Mutating a nanobody against a MarR family transcriptional regulator

The surface covered by this nanobody was almost entirely helical. It belonged to a MarR family winged helix-turn-helix transcriptional regulator from an unclassified Arthrobacter, and it combined helices from early in the chain with a helical stretch near the C-terminus.

Target sequence: MPTPEEIALPVSSGDLISALGRLQAAEQRLAAALLRYMRLNQSDMRALNYLIECGNQGLVATPGAIAAHLHISTASTTKLLDRLQRAGHITRQAHPSDRRALAIAITPETHQAALRSVSSQQARRCRVAARLTPAERQAVMRFLDDMASEVEASESEPGGGET

Starting nanobody (VHH, 121 residues): QVQLVESGGRLVQTGGSLRLSCAASGDTFSTSVMGWFRQAPGKEREFVAAIVRNEGVTYYADSVAGRFTISRDNAKNTVALQMNSLKPEDTAIYYCAAGSLNLLPGMFRYWGQGTQVTVSS

Computed backbone of the complex, before any changes:
């Protein structure tokens, strides 16, 4: 009888679904580790991502807009902004069209940290993908494309379809 | 839905300069970052430089910092990479990439076909 190492066990469809779950869990742990490293909570991260998006759209972010986006009180927003400013992530500036209002902006250092994170993650994932043969990459691509299509179809029927 | 087309790759001598360009088309309003990666023969694809759509915030790999400059023209939806003081180790296929900028889960979702840069001795 061959040893377990000499017999390759078949990969079931359930094994593939479990692997997607493991990847999702690993990504969640990475996000949590980044929050701890940066000493940010979840609301802090949501605020910073909103500010990045405002900058990309040429929109001026105000404390009121941040409060509305996060669904938090004015008092909570002030505490959040104080924390982010102390940590060097944002500045408060005079609003360009209303001298009595504040404009909130991401610091260049935090922008660069975000760019570094995105670029580093992409480079690491490219190295993992390069370990696959061309045939293996084609199979993985087909599977991921099919799953993405299934998820997109489910967006219009989130409680499940008739089939 | 986003298509990226690189141009400008060619043969240059060591110490020379070269400018690459990347034109984006399609639904480009959803991309907040554009950048360049490169892949040398027999090596893994590596990051070169990136820029955000806002006030030109940039980030460079250590190997190219001070020699390469990334810029973009938002009206034309293009990104350029000015490469100065080129070295033989800069020889690679250069790929344009575009994607989202978030602390997590940011990623480069769209890729061009690549343009060859060769730096001779």
């Amino acid at each position: 009888m061959p040893t377990p190492e000499e017999i390759a066990l078949p990969v079931s469809s359930g094994d593939l679904i479990s692997a997607l779950g493991r990847l999702q869990a690993a990504e969640q742990r990475l996000a949590a580790a980044l929050l701890r490293y940066m000493r940010l909570n979840q609301s802090d991260m949501r605020a910073l991502n909103y500010l990045i998006e405002c900058g990309n759209q040429g929109l001026v972010a105000t404390p009121g807009a941040i409060a509305a986006h996060l669904h938090i009180s004015t008092a909570s927003t002030t505490k959040l902004l104080d924390r982010l400013q102390r940590a060097g992530h944002i500045t408060r500036q005079a609003h360009p069209s209303d001298r009595r209002a504040l404009a909130i902006a991401i610091t260049p250092e935090t922008h660069q940290a975000a760019l570094r994170s995105v670029s580093s993650q992409q480079a690491r994932r490219c190295r993992v993908a390069a370990r696959l043969t061309p045939a293996e990459r084609q199979a993985v691509m087909r599977f991921l494309d099919d799953m993405a299509s299934e998820v997109e179809a489910s967006e219009s029927e989130p409680g499940g379809g008739e089939t | 839905q986003v298509q990226l087309v690189e141009s400008g790759g060619r043969l240059v001598q060591t110490g020379g300069s070269l400018r690459l360009s990347c034109a984006a088309s399609g639904d480009t309003f959803s991309t907040s970052v554009m950048g360049w990666f490169r892949q040398a023969p027999g090596k893994e694809r590596e990051f070169v430089a990136a820029i955000v759509r806002n006030e030109g915030v940039t980030y460079y790999a250590d190997s190219v910092a001070g020699r390469f400059t990334i810029s973009r023209d938002n009206a034309k939806n293009t990104v350029a990479l000015q490469m100065n003081s080129l070295k033989p180790e800069d020889t690679a296929i250069y790929y344009c990439a575009a994607g989202s900028l978030n602390l997590l889960p940011g990623m480069f979702r769209y890729w061009g076909q690549g343009t060859q840069v060769t730096v001779s001795s």

Every structure and binding outcome here was predicted, and none was measured. Numbering runs sequentially along each chain and follows no antibody scheme. Each design was made by mutating the parent, meaning the best binder so far, and was compared with it.

The first design changed L to Q at position 101, in CDR3, where leucine lay against target I52, A114 and L115. At a glance, the prediction was that this hurt binding. Glutamine kept those neighbors and hydrogen-bonded to target H111, as did binder E55. The new bonds probably did not repay the cost of taking an amide out of water into largely nonpolar surroundings. The parent was kept.

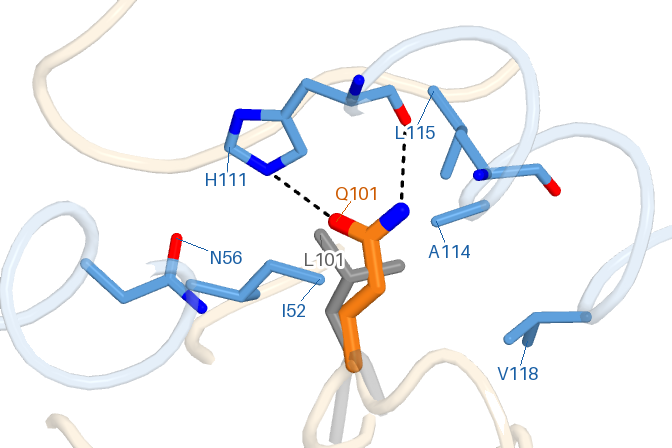
L to Q at position 101, with the old side chain gray, the new one orange, and target residues including I52, H111, A114 and L115 blue. Dashes in these pictures mark polar contacts in a single prediction; some don't hold up in repeat predictions, and the text doesn't count them.

Next came M to K at position 107, a CDR3 residue that only grazed target V118, Q122 and R125. Owing to this mutation, the modelled complex weakened, and methionine stayed. Lysine formed a salt bridge with target E27, but binder F108 lost its backbone hydrogen bond to target Q122. Reaching the new partner may have disturbed the adjoining loop.

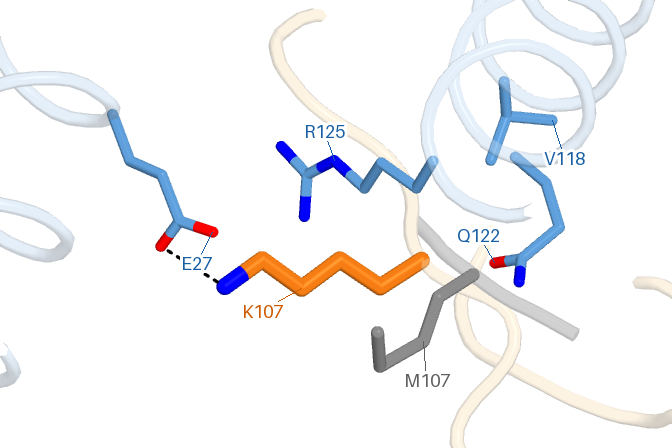
M to K at position 107, with target E27, V118, Q122 and R125.

One design paired Y to K at position 59 with L to R at position 103. The CDR2 tyrosine had rested on target L115 and R116. The CDR3 leucine had sat among target M45, L48 and A114, its backbone hydrogen-bonded to target N49. This variant was predicted to be a far weaker binder than the parent and was dropped. It could not be placed reliably on the target, leaving no new contacts to read. A charge in the leucine's hydrophobic site is a plausible cause, although lysine near target R116 could also have contributed.

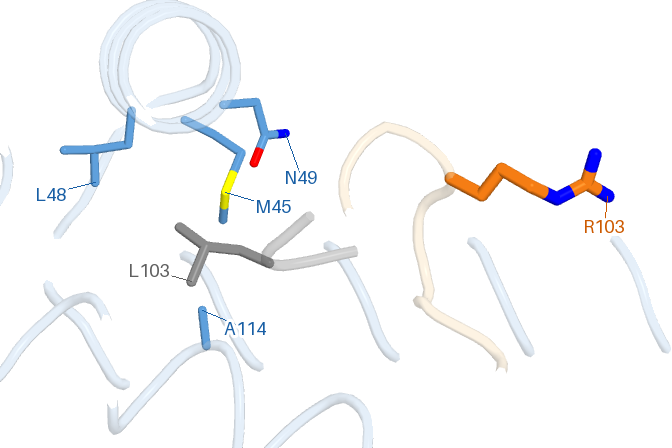
L to R at position 103, with the variant laid onto the parent's pose beside target M45, L48, N49 and A114.

Within CDR2, A to V at position 50 was combined with V to L at position 57. The alanine had scarcely reached target L115 and S119, while the valine had leaned on target H111. In the prediction, the pair seemed to hurt binding, and neither was kept. Both new side chains met target L115, and binder L57 also touched target H111 and Q112, but binder L104 lost target L34. Added bulk at either position may have shifted how CDR3 sat.

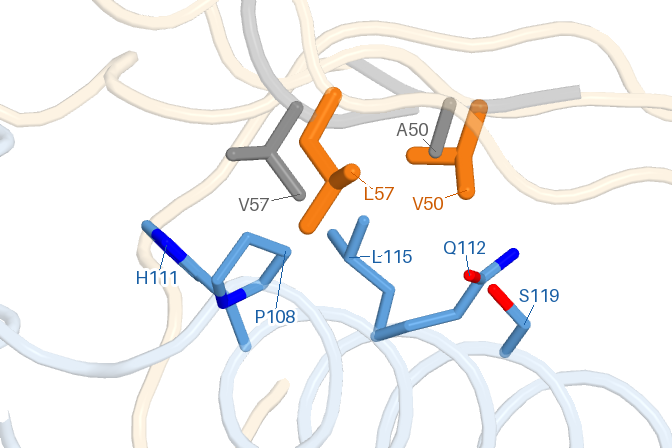
V to L at position 57 and A to V at position 50, with target P108, H111, Q112, L115 and S119.

N to T at position 54 replaced a CDR2 residue that brushed target G55 and N56. With this mutation, the computed complex held about as before, and the parent stayed. Threonine settled against target G55, and binder R53 hydrogen-bonded to the backbone of target N56. These peripheral contacts apparently added little.

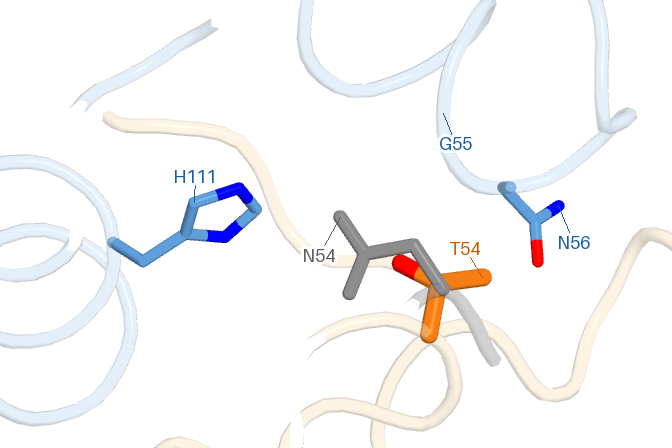
N to T at position 54, with target G55, N56 and H111.

Y to N at position 59 removed the ring that lay across target L115 and R116. The variant was predicted to bind much like the parent and was not adopted. Asparagine retained only the contact with target L115, suggesting that the ring's packing on R116 was dispensable.

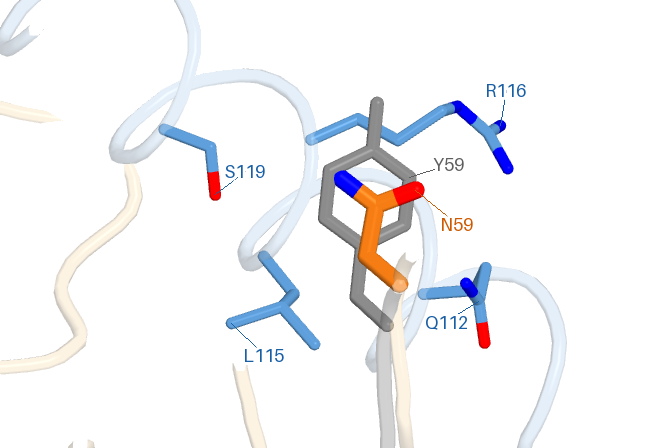
Y to N at position 59, with target Q112, L115, R116 and S119.

Another design joined S to P at position 32 with Y to E at position 59. The CDR1 serine had touched and hydrogen-bonded to target N56, and the tyrosine had covered target L115 and R116. The pair looked neutral for predicted binding, so the parent remained. Proline still touched target N56 without the bond, while glutamate kept target L115 and made a salt bridge with R116. A gain and a loss may have cancelled, or both may have been small.

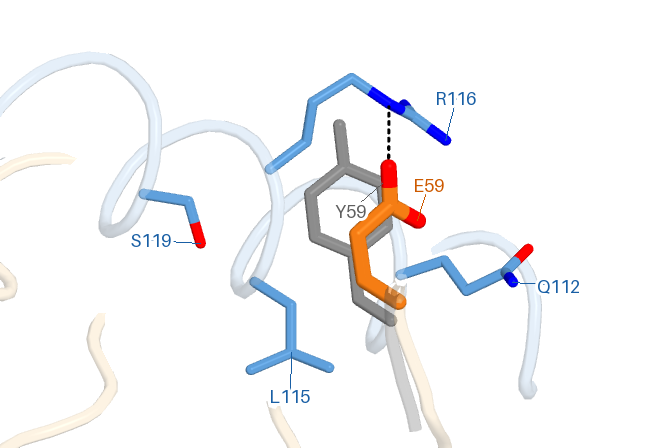
Y to E at position 59, with target Q112, L115, R116 and S119.

Y to F at position 59, again beside target L115 and R116, came with L to D at position 104, whose CDR3 leucine contacted target A31 and L34. With these mutations, the modelled complex weakened, and both were discarded. Phenylalanine kept the tyrosine's contacts and added target S119. Aspartate left the leucine's patch and only skimmed target M45 and N49, while binder S32 lost its bond to target N56. Since position 59 had tolerated larger changes, the aspartate is the likelier cause, though it was not tested alone.

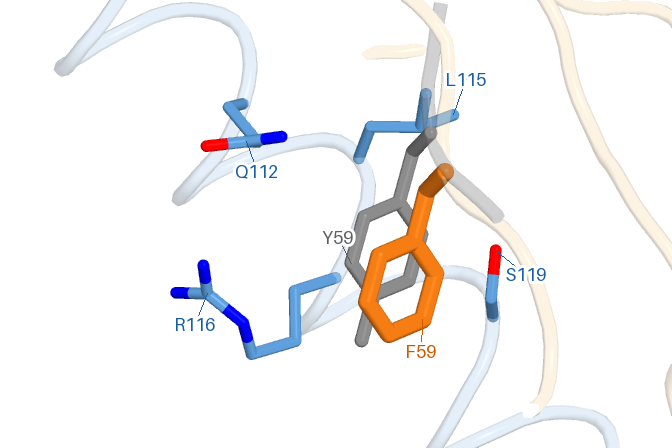
Y to F at position 59, with target Q112, L115, R116 and S119.

T to V at position 58 was tried with L to F at position 103. The old residues had made backbone hydrogen bonds to target Q112 and N49, respectively, and the leucine had also touched target M45, L48 and A114. This variant was about level with the parent in predicted binding and was set aside. Both bonds survived, and phenylalanine spread over a wider area that included target L34, M38, M45, I52 and T110. The site apparently had room for a ring, but the contacts do not explain why no gain followed.

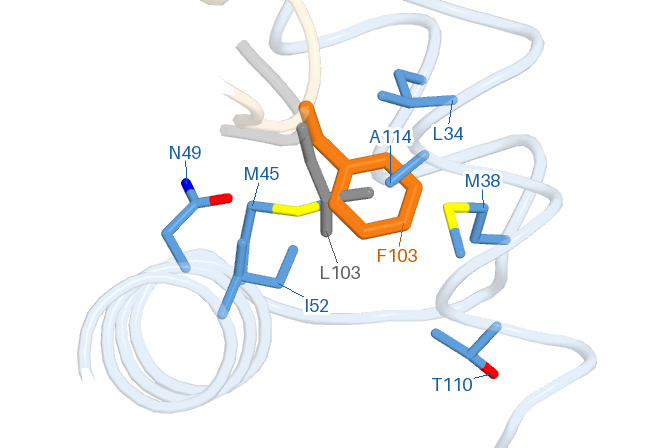
L to F at position 103, with target L34, M38, M45, N49, I52, T110 and A114.

Y to Q at position 59 put a flexible amide where the ring had met target L115 and R116. The prediction suggested little effect on binding, and tyrosine stayed. Glutamine kept both contacts and hydrogen-bonded to target S119 and the backbone of target R116. Such bonds replace ones to water, which may be why they brought no net benefit.

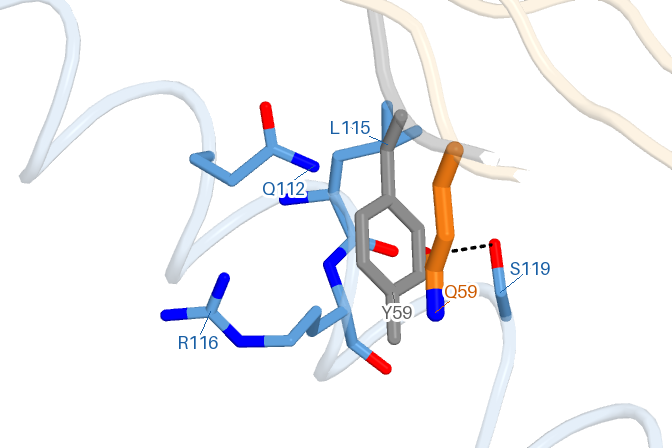
Y to Q at position 59, with target Q112, L115, R116 and S119.

N to L at position 54 made the residue skirting target G55 and N56 hydrophobic. After this mutation, the complex was expected to hold much as before, and the parent was retained. Leucine rested on target N56. Together with the threonine result, this suggested that little depended on this side chain in this parent.

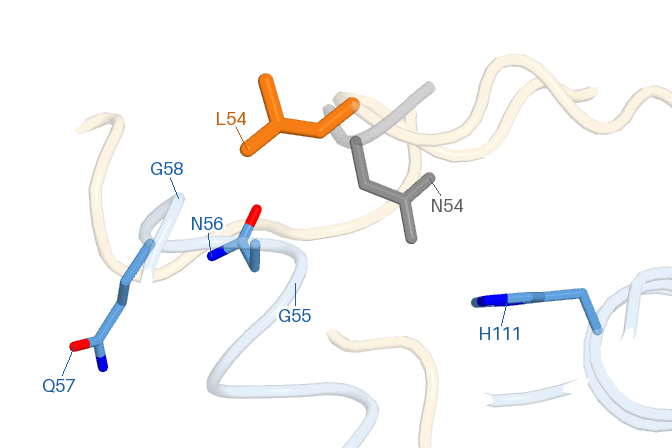
N to L at position 54, with target G55, N56, Q57, G58 and H111.

In CDR3, M to F at position 107 accompanied R to G at position 109. Methionine had lightly touched target V118, Q122 and R125, and arginine had no lasting target contact. The variant's computed binding was similar to the parent's, so neither mutation was carried forward. Phenylalanine grazed the same residues and glycine stayed clear of the target. Unlike lysine, a second nonpolar residue at position 107 left binder F108's backbone bond in place, perhaps explaining the tolerance.

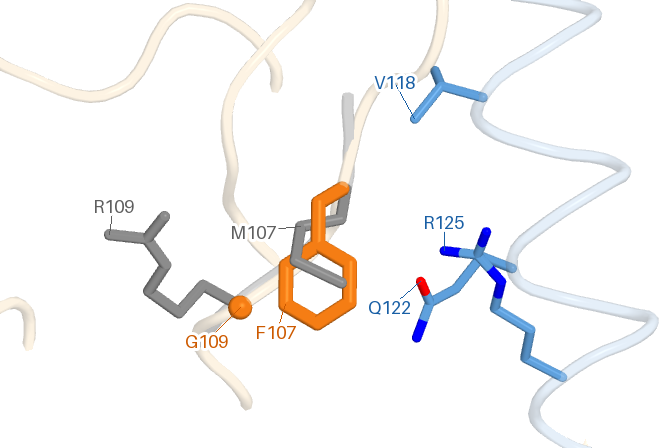
M to F at position 107 and R to G at position 109, with target V118, Q122 and R125.

P to G at position 105 altered a CDR3 residue that made no consistent contact with the target. In the prediction, this seemed to help binding, and the design became the parent. Glycine itself only brushed target A114, S117, V118 and Q121, but binder L101 now reached target V118, and the backbone of binder L104 hydrogen-bonded to target Q121. Proline restricts backbone angles, so replacing it probably let the loop settle closer to the helix.

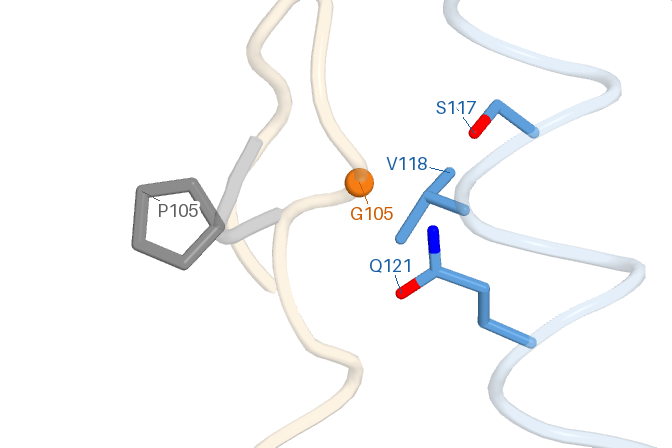
P to G at position 105, with the old binder laid onto the new pose beside target S117, V118 and Q121.

V to F at position 33 enlarged a CDR1 residue that sat on target L115. Owing to this mutation, the predicted complex weakened, and valine was kept. Phenylalanine touched both target L115 and V118, so lost contacts do not explain the result. The ring may have crowded a surface already occupied by binder L101.

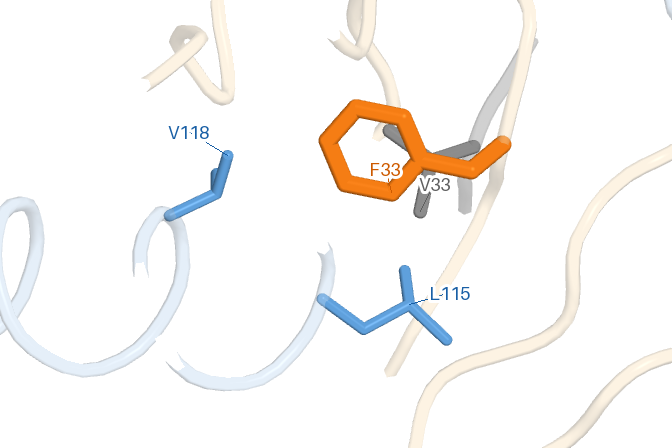
V to F at position 33, with target L115 and V118.

F to S at position 29 was combined with L to F at position 103. The CDR1 phenylalanine had no regular partner on the target, while this parent's leucine touched target M38, M45 and L48 and bonded through its backbone to N49. The variant was predicted to be a stronger binder than the parent and replaced it. The backbone of binder S29 hydrogen-bonded to target N56. Binder F103 kept the bond to target N49 and nestled among M38, L40, L48, H89 and T110. Binder G106 gained backbone bonds to target Q121 and R125, although binder L101 lost target I52. The same ring had brought no gain alongside valine at position 58, so the benefit could reflect the serine, the ring's fit in a loop now carrying G105, or both.

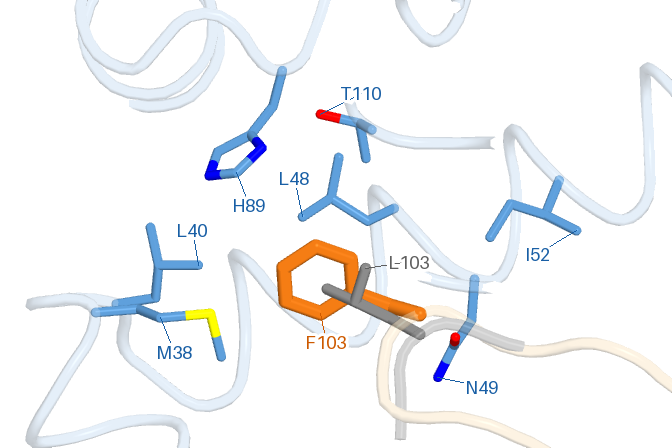
L to F at position 103, with target M38, L40, L48, N49, I52, H89 and T110.

E to R at position 55 reversed the charge of a CDR2 residue lying against target H111. The mutation appeared neutral for modelled binding and was not kept. Arginine preserved that contact and hydrogen-bonded to the backbone of target I106, suggesting that a long side chain of either charge could serve here.

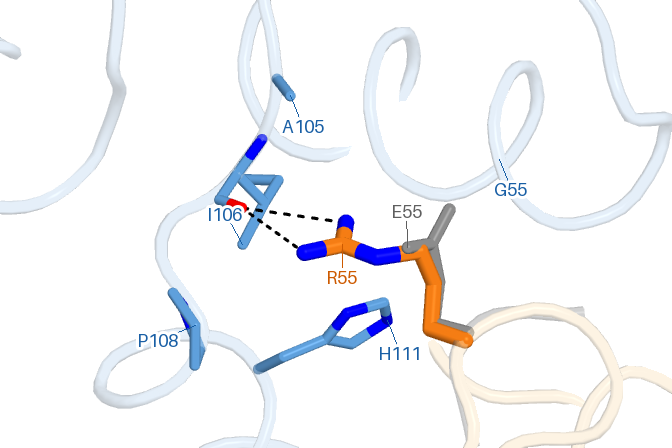
E to R at position 55, with target G55, A105, I106, P108 and H111.

L to S at position 104 shortened a residue that covered target A31, L34 and L35 and bonded through its backbone to Q121. As a result, the computed complex weakened, and leucine stayed. Serine touched target M45 instead, binder F103 lost target H89, and binder G106 lost its bonds to target Q121 and R125. As the aspartate design had hinted, the leucine probably anchored the loop on a hydrophobic patch.

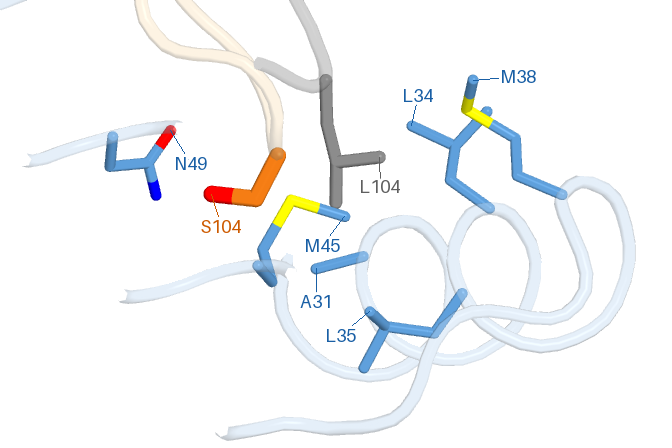
L to S at position 104, with target A31, L34, L35, M38, M45 and N49.

The best design overall carried F to S at position 29, L to F at position 103 and P to G at position 105. It was predicted to bind far better than the starting nanobody, with a confidently modelled interface.

Final sequence: QVQLVESGGRLVQTGGSLRLSCAASGDTSSTSVMGWFRQAPGKEREFVAAIVRNEGVTYYADSVAGRFTISRDNAKNTVALQMNSLKPEDTAIYYCAAGSLNFLGGMFRYWGQGTQVTVSS

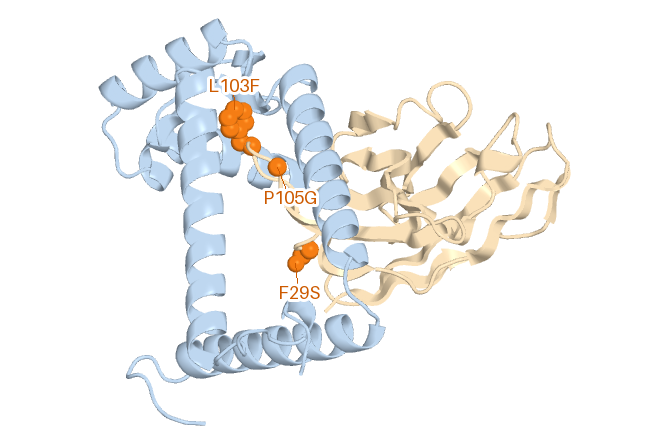
The whole final complex, with the target pale blue, the binder pale orange and the side chains that differ from the start as orange spheres.

Against this target, the predictions favored a hydrophobic CDR3 whose backbone could approach the helices. Binder L101 covered target A114, L115 and V118, and binder L104 covered target A31, L34 and L35. Position 103 accepted leucine or phenylalanine, with the ring present in the best design. Glycine at position 105 was the only mutation to improve predicted binding on its own, and the final loop made backbone hydrogen bonds to target N49, Q121, Q122 and R125.

Around that core, a compact valine at binder position 33 suited target L115, and the backbone of binder S29 met target N56. Binder F108 and the framework residues F37, F47 and W111 lined the target's helical stretch from V118 to C126, though none was mutated. Binder positions 54, 55 and 59 tolerated varied side chains without a predicted gain.

The predictions disfavored designs with polar or charged residues at binder positions 101, 103 or 104, lysine at 107, or extra bulk at 33 or at 50 and 57 together. New side-chain hydrogen bonds and salt bridges were a poor guide to predicted affinity. The favored designs kept their hydrophobic anchors and added hydrogen bonds from the backbone.